Designing a minibinder against Lactobacillus thiamine diphosphokinase

This site poses a problem of mixed chemistry. An exposed strand offers backbone hydrogen bonds, while the surrounding helices and loops set greasy side chains among charged ones. A binder must cover the nonpolar surface without stranding polar groups away from water.

The target is thiamine diphosphokinase from Lactobacillus, or possibly one domain of it: MKAWALLGAPKQLWPNDLKKQLLAAKKNGDLIIGVDRGTYLLEEMGIKADLAEGDFDSLQKNELAAIEKNVNDIRYSLPEKDLTDAEMVIRCAFIDYHTSHLSLFGATGGRLDHFLSNLFMVLKPGFNQFAESIELIDQQNSIRFYNNGQHLIEKLPTYKYFGVIPLTAVQNLKITGAKYNLTDFSGNNPVSFSSNEFLPNKDQFELSFKKGTVAVIQSRDIDRFQNIK

The starting binder has 86 residues: VDDDDVVAVVVSLKRVGEDDGTVTYDVEVVFYYPDLTILDSASDRLTLNYNDDDDDDDDDNFRRRLRLIRRLMRRLRRRIRRRRRR

Folding the sequences together gives this model.
Amino acid sequence: MKAWALLGAPKQLWPNDLKKQLLAAKKNGDLIIGVDRGTYLLEEMGIKADLAEGDFDSLQKNELAAIEKNVNDIRYSLPEKDLTDAEMVIRCAFIDYHTSHLSLFGATGGRLDHFLSNLFMVLKPGFNQFAESIELIDQQNSIRFYNNGQHLIEKLPTYKYFGVIPLTAVQNLKITGAKYNLTDFSGNNPVSFSSNEFLPNKDQFELSFKKGTVAVIQSRDIDRFQNIK
Amino acid sequence: VDDDDVVAVVVSLKRVGEDDGTVTYDVEVVFYYPDLTILDSASDRLTLNYNDDDDDDDDDNFRRRLRLIRRLMRRLRRRIRRRRRR
């Protein structure tokens, strides 16, 4: 069972096929999670959330009543919380529901400090154990995380570019089988090795490093204006 | 156990039954440590009424859940204080 969560970023930043993906996930028996406004947005799409999560004090009486009427599992964080909504979703998905993978939609764009919190959460104690099972997805990007070791990175459909971004100090970072390889890099600060590509007719590259956590972002261009005639 | 060790307080409502416009939930309040392990929890059952013709049910449901949550919170905070005195 996998988990699929919708946070509250604007619809313009969603993957074009978000509703199709969520409907397929629901048919597979996967967990559908609504977060704050994301719960309302799922309802607008006609998708019943299995889990709703958010701030108890931020909900209006009628909003809470509607969620409670339609959702079987509802989680509220109280005013003293020190965790973000995305961090709460990680707890629910992996610890409570034992899902194998979490896809987060609506977690990018809008306020950048919120995005950075979502990006860095896999570095926190108690969260890092789930890093390799978490993906942040929007219209243009897929963000996945890797702890030290050897990894075979598969090309996602429709994505042309990738970046390799150490989020921590790293040792012996190596990229092989890509358009731009990296033989051996060690550094103490975050850095972005951006604008890389898979080789023609290759659907994989290899990533390895001995210390740290690395984000790999696969991305594509948005060609919206070329379709306007 | 120190109050500073609590990272989050989470309330869970899990639907366990439905009968004639009412819904019954298992309500649980959980206090977590910084590493997301459970410090303590308390639970009780809550029945809410969802009659679509009566907006007063929304107000009553809001008060009922808030009262229960606050009661469970007080129970947990009292337990935590007792542990610290040992």

All structures and outcomes here are computed predictions, judged at the interface rather than measured. Each candidate mutates the running best, initially the starting binder, and is compared with it.

1. Does V9I affect how the binder binds the target? Result: It doesn't appear to, so the running best stands. In the binder's first strand, isoleucine makes the same backbone hydrogen bond and side-chain contact with target Leu78 as valine. The extra carbon finds no new partner.

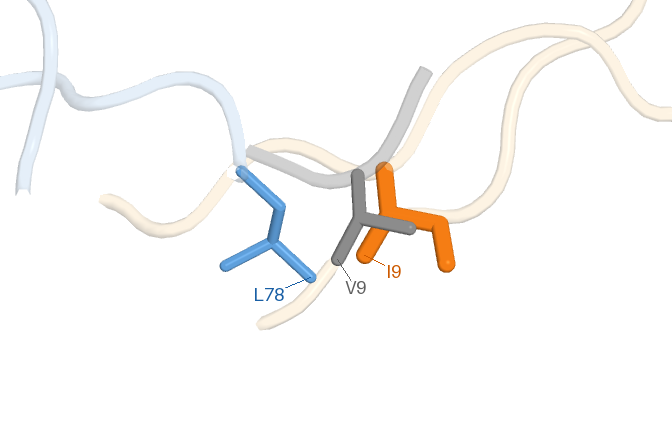
V9I beside target Leu78, with the old side chain gray, the new one orange and target residues blue. The close-ups each come from a single predicted structure, whose polar contacts are dashed; the text follows the consensus of the predictions, so the two can differ.

2. Might the L13Y/Y32F variant be expected to bind more poorly? Result: Yes, poorer binding is expected, and it is dropped. In the first strand, Tyr13 keeps leucine's contacts with target Ile74 and Tyr76 but loses Glu68. In the second, Phe32 lacks the hydroxyl that bonded to target Arg91. Binder Val11 also loses target Tyr76. Either mutation could be responsible.

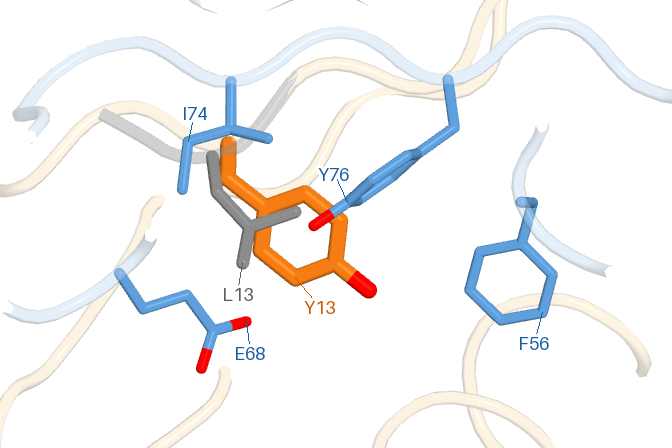
L13Y with target Phe56, Glu68, Ile74 and Tyr76.

3. What happens to binding if L36I is introduced? Result: Predicted binding increases, making this the running best. Leucine in this binder loop touches target Leu83 and Phe127. Isoleucine trades Leu83 for Arg91, Ile95 and Gly126, and the backbone of binder Tyr33 gains a hydrogen bond to Arg91. Branching nearer the backbone probably suits this largely nonpolar patch, outweighing contacts lost around target Lys61, Leu64 and Ala65.

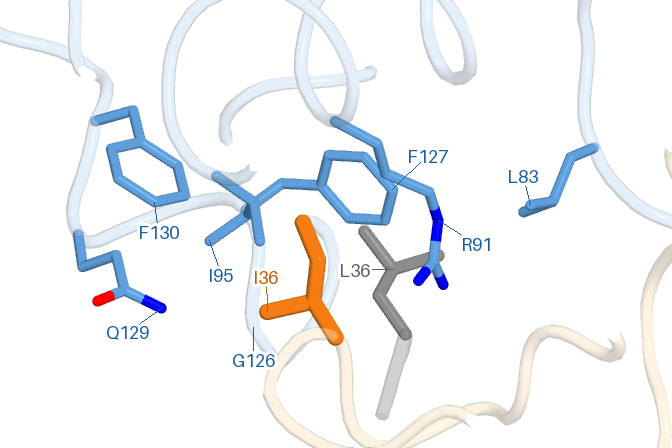
L36I among target Leu83, Arg91, Ile95, Gly126 and Phe127.

4. Does V7A/L48M alter binding? Result: It seems to: binding improves, and both mutations carry forward. Ala7, in the first strand, preserves valine's backbone bond to target Asp82 and its contact with Leu83. Met48, in the third, grazes target Glu68, where leucine had no lasting partner. Binder Ile36 and Ile38 gain contacts with target Arg91 while Tyr33 loses its own, so the benefit may be indirect.

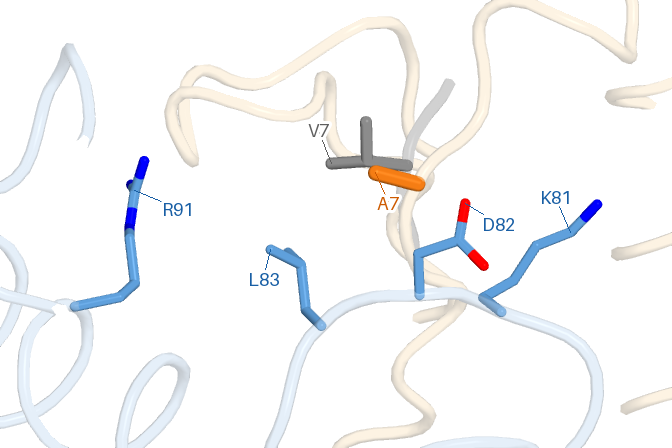
V7A near target Lys81, Asp82, Leu83 and Arg91.

5. Should the A8R variant bind less well? Result: Yes, weaker binding is predicted, and alanine stays. Ala8 in the first strand simply rests against target Leu83. Arginine adds salt bridges to target Glu53 and Asp85, hydrogen bonds to Ser77 and nearby backbone, and contact with Met88, though it approaches the like-charged Lys81. Stripping water from a polar side chain here may cost more than those bonds repay.

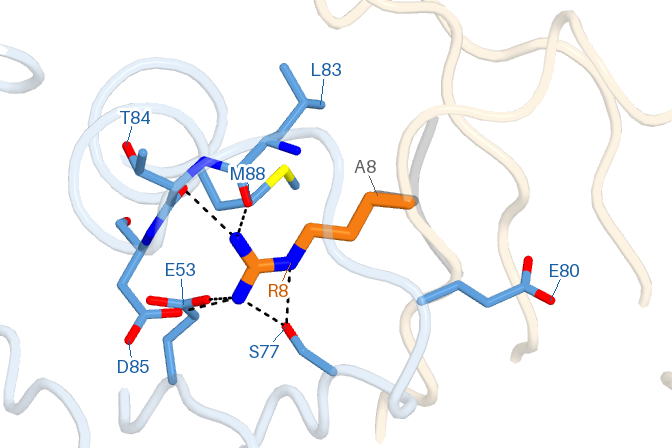
A8R among target Glu53, Ser77, Leu83, Asp85 and Met88.

6. How does binding respond to F62E/R65L/R77K? Result: Computed binding stays put, as does the running best. All three lie in the binder's helix, where positions 62 and 77 have no lasting target partner before or after. Leu65 gives up arginine's salt bridge to target Glu68, and binder Tyr50 loses target Lys69. That bridge may be worth little, as solvent-exposed ones often are.

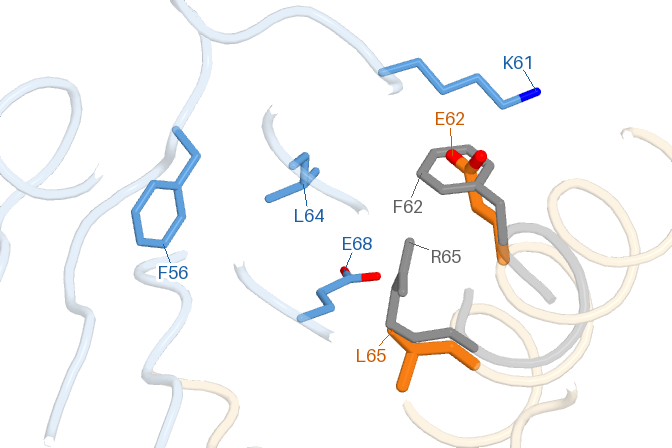
R65L and F62E with target Phe56, Lys61, Leu64 and Glu68.

7. Does Y25F/P34A/D58I make a difference to binding? Result: It seems to: binding improves, giving a new running best. Phe25, in the second strand, rests against target Glu68 where tyrosine bonded to its backbone. Ala34, like proline, only brushes the target from its loop. In the helix, Ile58 replaces an unengaged aspartate and meets target Lys61 and Ala65. Covering their nonpolar carbons plausibly helps, although no mutation is isolated.

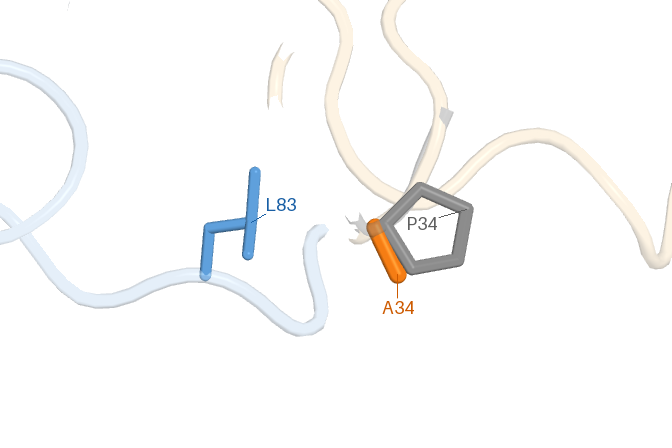
P34A near target Leu83.

8. Might V11L/Y50F/F62E be expected to weaken binding? Result: No; this candidate should bind better, and it becomes the running best. Leu11 keeps valine's strand pairing and contact with target Tyr76 but loses Leu78. In a loop, Phe50 lies against target Glu68 and Lys69, giving up tyrosine's hydrogen bond to Glu68 and contact with Ala65. Phe62 has by now settled against target Lys61, and glutamate turns that contact into a salt bridge, which it did not form in candidate 6. The credit cannot be divided.

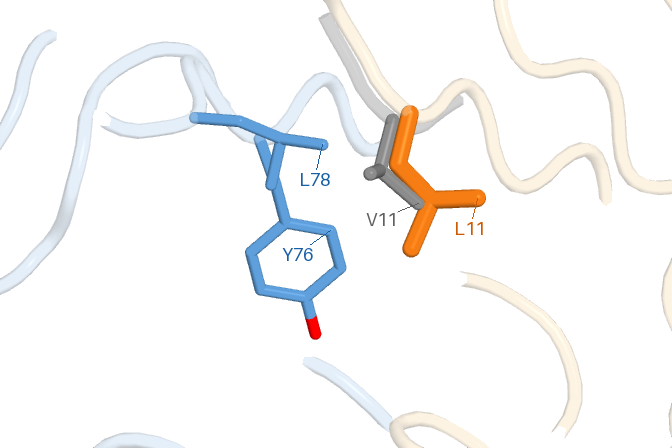
V11L beside target Tyr76 and Leu78.

9. What becomes of binding with V6M/V9M/I58Y? Result: Predicted binding holds level, and nothing is adopted. Met6 loses valine's faint loop contact with target Asp82, while Met9 reproduces the contacts with Leu78. Tyr58 adds target Asn62 to isoleucine's partners. Target Lys69 gains a salt bridge from binder Asp53, but target Lys61 loses the one from binder Glu62, so the changes may cancel.

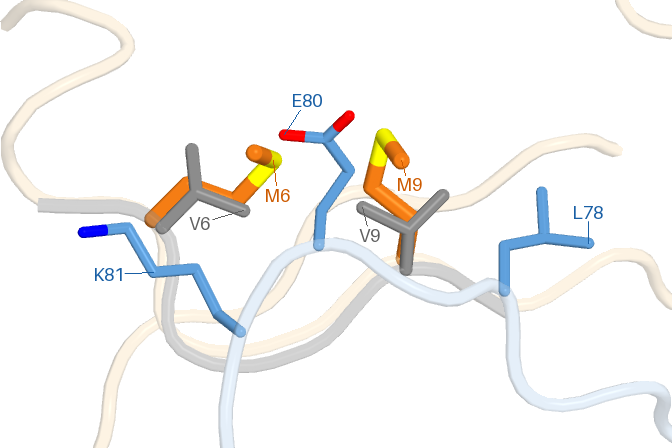
V9M and V6M near target Leu78, Glu80 and Lys81.

10. Does A8R/V9I/L11V affect binding? Result: It seems to: binding weakens, and the candidate is set aside. Arg8 again reaches beyond target Leu83 to bond with Ser77 and Asp85. Ile9 behaves like valine, and Val11 regains target Leu78. Arginine is the leading suspect, given its predicted cost alone, but reversing V11L may contribute.

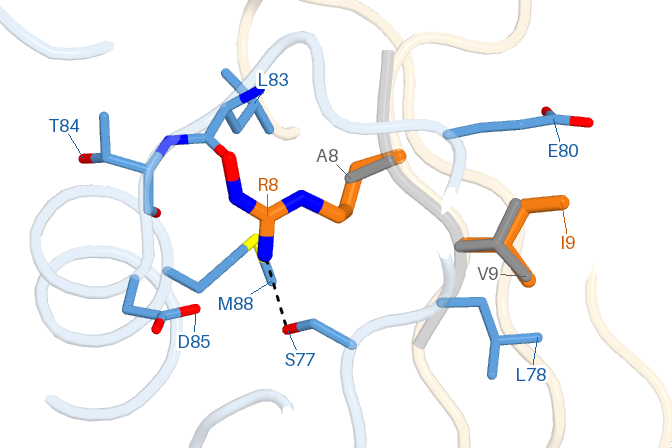
A8R and V9I with target Ser77, Leu78, Leu83, Asp85 and Met88.

11. Would the V10Q variant be expected to bind more poorly? Result: No; binding should be similar, and valine stays. Both side chains lie against target Arg75 from the first strand. Glutamine's amide gains no hydrogen bond, so this position appears to tolerate polarity without rewarding it.

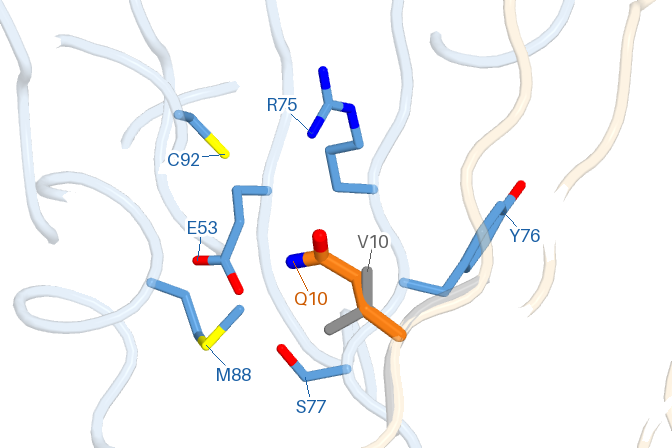
V10Q with target Glu53, Arg75, Ser77 and Met88.

12. What happens to binding after L13N/I36N/I58Y? Result: Modelled binding decreases, leaving the running best unchanged. Asn13 adds a hydrogen bond to target Tyr76. Asn36 bonds to target Arg91 and Gly126 but loses isoleucine's contact with Phe127, and Tyr58 again reaches target Asn62. Binder Ala7 and Val9 lose their backbone bonds to target Asp82 and Leu78. Frayed strand pairing and reduced nonpolar cover could both matter.

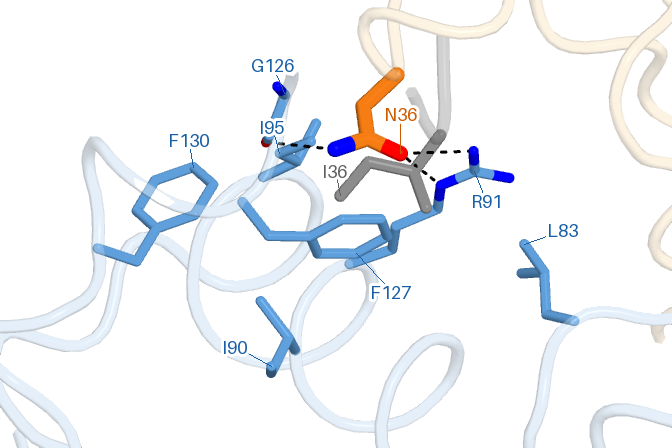
I36N among target Arg91, Ile95, Gly126 and Phe127.

13. Does D35S/T37Y/M48N change binding? Result: It seems to: binding weakens greatly, and the mutations are discarded. In the binder loop, Asp35 skims target Pro125, Gly126 and Phe127, and Thr37 skims Arg91; neither replacement holds a contact. Asn48 swaps methionine's packing against target Glu68 for a hydrogen bond, and binder Ala7 loses target Leu83. These modest changes do not explain so large a drop, though the loop flanking Ile36 may be disturbed.

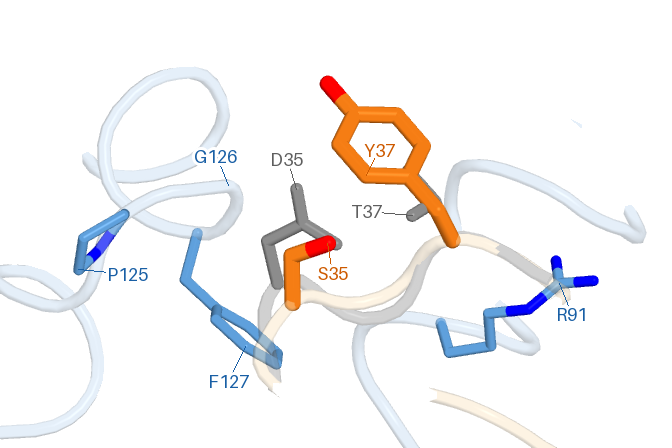
T37Y and D35S near target Arg91, Pro125, Gly126 and Phe127.

14. Might V9I be expected to weaken the present running best? Result: No; binding should be similar, so valine remains. Isoleucine again matches valine's contacts with target Leu78. A new salt bridge from binder Asp52 to target Lys69 brings no evident benefit.

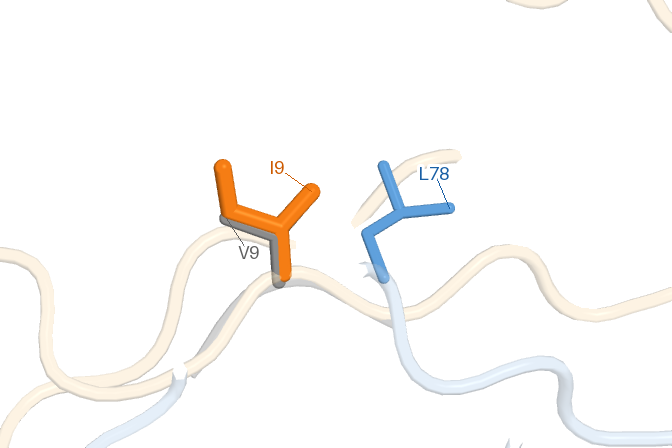
V9I next to target Leu78.

15. Where does A7S/A8S/R15K leave binding? Result: Predicted binding decreases, and the running best stands. Both serines keep the alanines' contacts but put hydroxyls beside the greasy target Leu83. At the strand's other end, Lys15 retains the bonds to the backbone of target Lys69 and Asn72 but loses arginine's additional hydrogen bond to Asn72. Either effect could account for the decline.

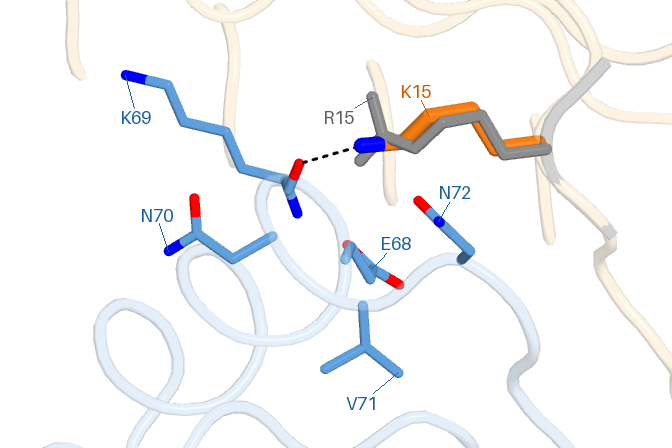
R15K with target Glu68, Lys69 and Asn72.

16. Does V9I/L11V/I38E influence binding? Result: It seems to: binding weakens, so none is kept. Ile9 preserves its contacts and Val11 again recovers target Leu78. Loop residue Glu38 only grazes target Arg91, which isoleucine lay against, and forms no salt bridge despite the opposite charge. That lost packing may matter, but so may L11V, which is shared with candidate 10.

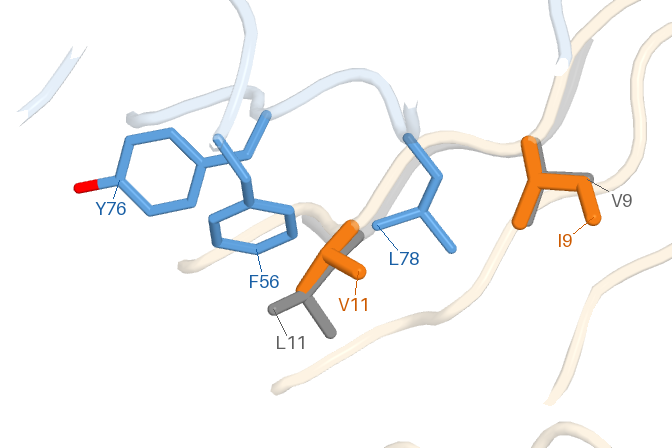
L11V and V9I with target Phe56, Tyr76 and Leu78.

17. Should the Y33L variant bind less well? Result: No; similar binding is expected, and tyrosine stays. Either residue in this binder loop makes only glancing contact with target Leu83, so the ring probably contributes little.

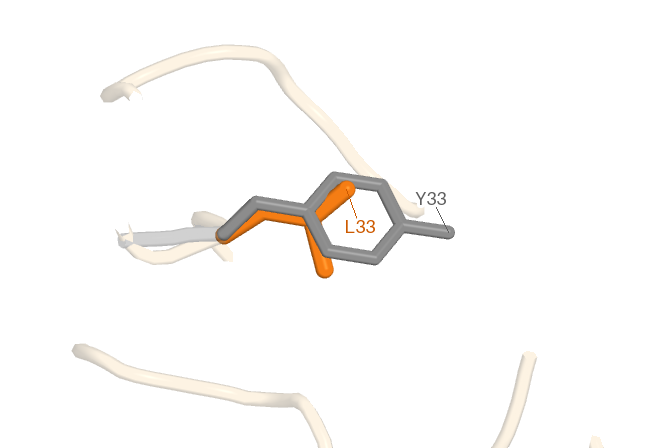
Y33L, with no target residue close enough to be drawn.

The overall best is candidate 8, which carries V7A/V11L/Y25F/P34A/L36I/L48M/Y50F/D58I/F62E. It is predicted to bind far better than the starting binder, and its interface is modelled with confidence.

Its sequence is: VDDDDVAAVVLSLKRVGEDDGTVTFDVEVVFYYADITILDSASDRLTMNFNDDDDDDIDDNERRRLRLIRRLMRRLRRRIRRRRRR

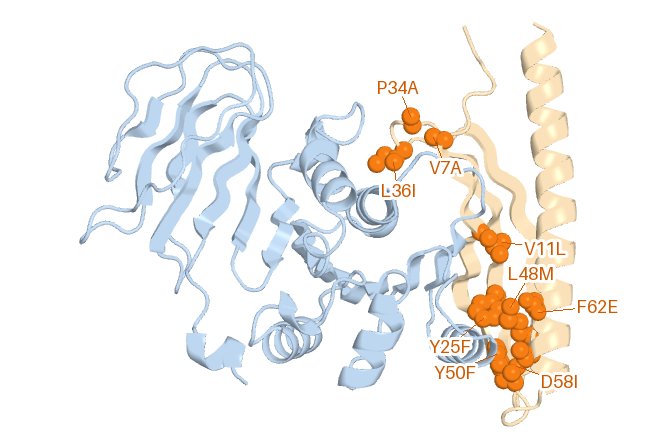
The final complex, with the target pale blue, the binder pale orange and side chains that differ from the start as orange spheres.

The predictions favor a binder whose first strand pairs with the target backbone, joining binder positions 7, 9, 11, 13 and 15 to target Asp82, Leu78, Tyr76, Ile74 and Asn72. Along it they favor alanine at 7 and 8 beside target Leu83, leucine at 11 and 13 against target Tyr76, and arginine at 15. Binder position 9 accepts valine or isoleucine, 10 accepts valine or glutamine, and 33 accepts tyrosine or leucine.

Beyond the strand, the clearest preference is for binder Ile36 against target Arg91, Ile95 and Phe127, with binder Tyr32 and Ile38 also covering Arg91. On the other flank, the predictions favor nonpolar binder residues Met48, Phe50 and Ile58 along the target helix from Lys61 to Lys69, with binder Glu62 pairing with Lys61. That evidence comes from grouped mutations.

The clearest thing to avoid is arginine at binder position 8. Polar replacements at 7, 13, 35 to 38 and 48 also warrant caution, although each was tested only alongside other mutations. At this site, added hydrogen bonds and salt bridges do not reliably improve predicted binding, and the favored designs combine intact strand pairing with well-fitted nonpolar contact.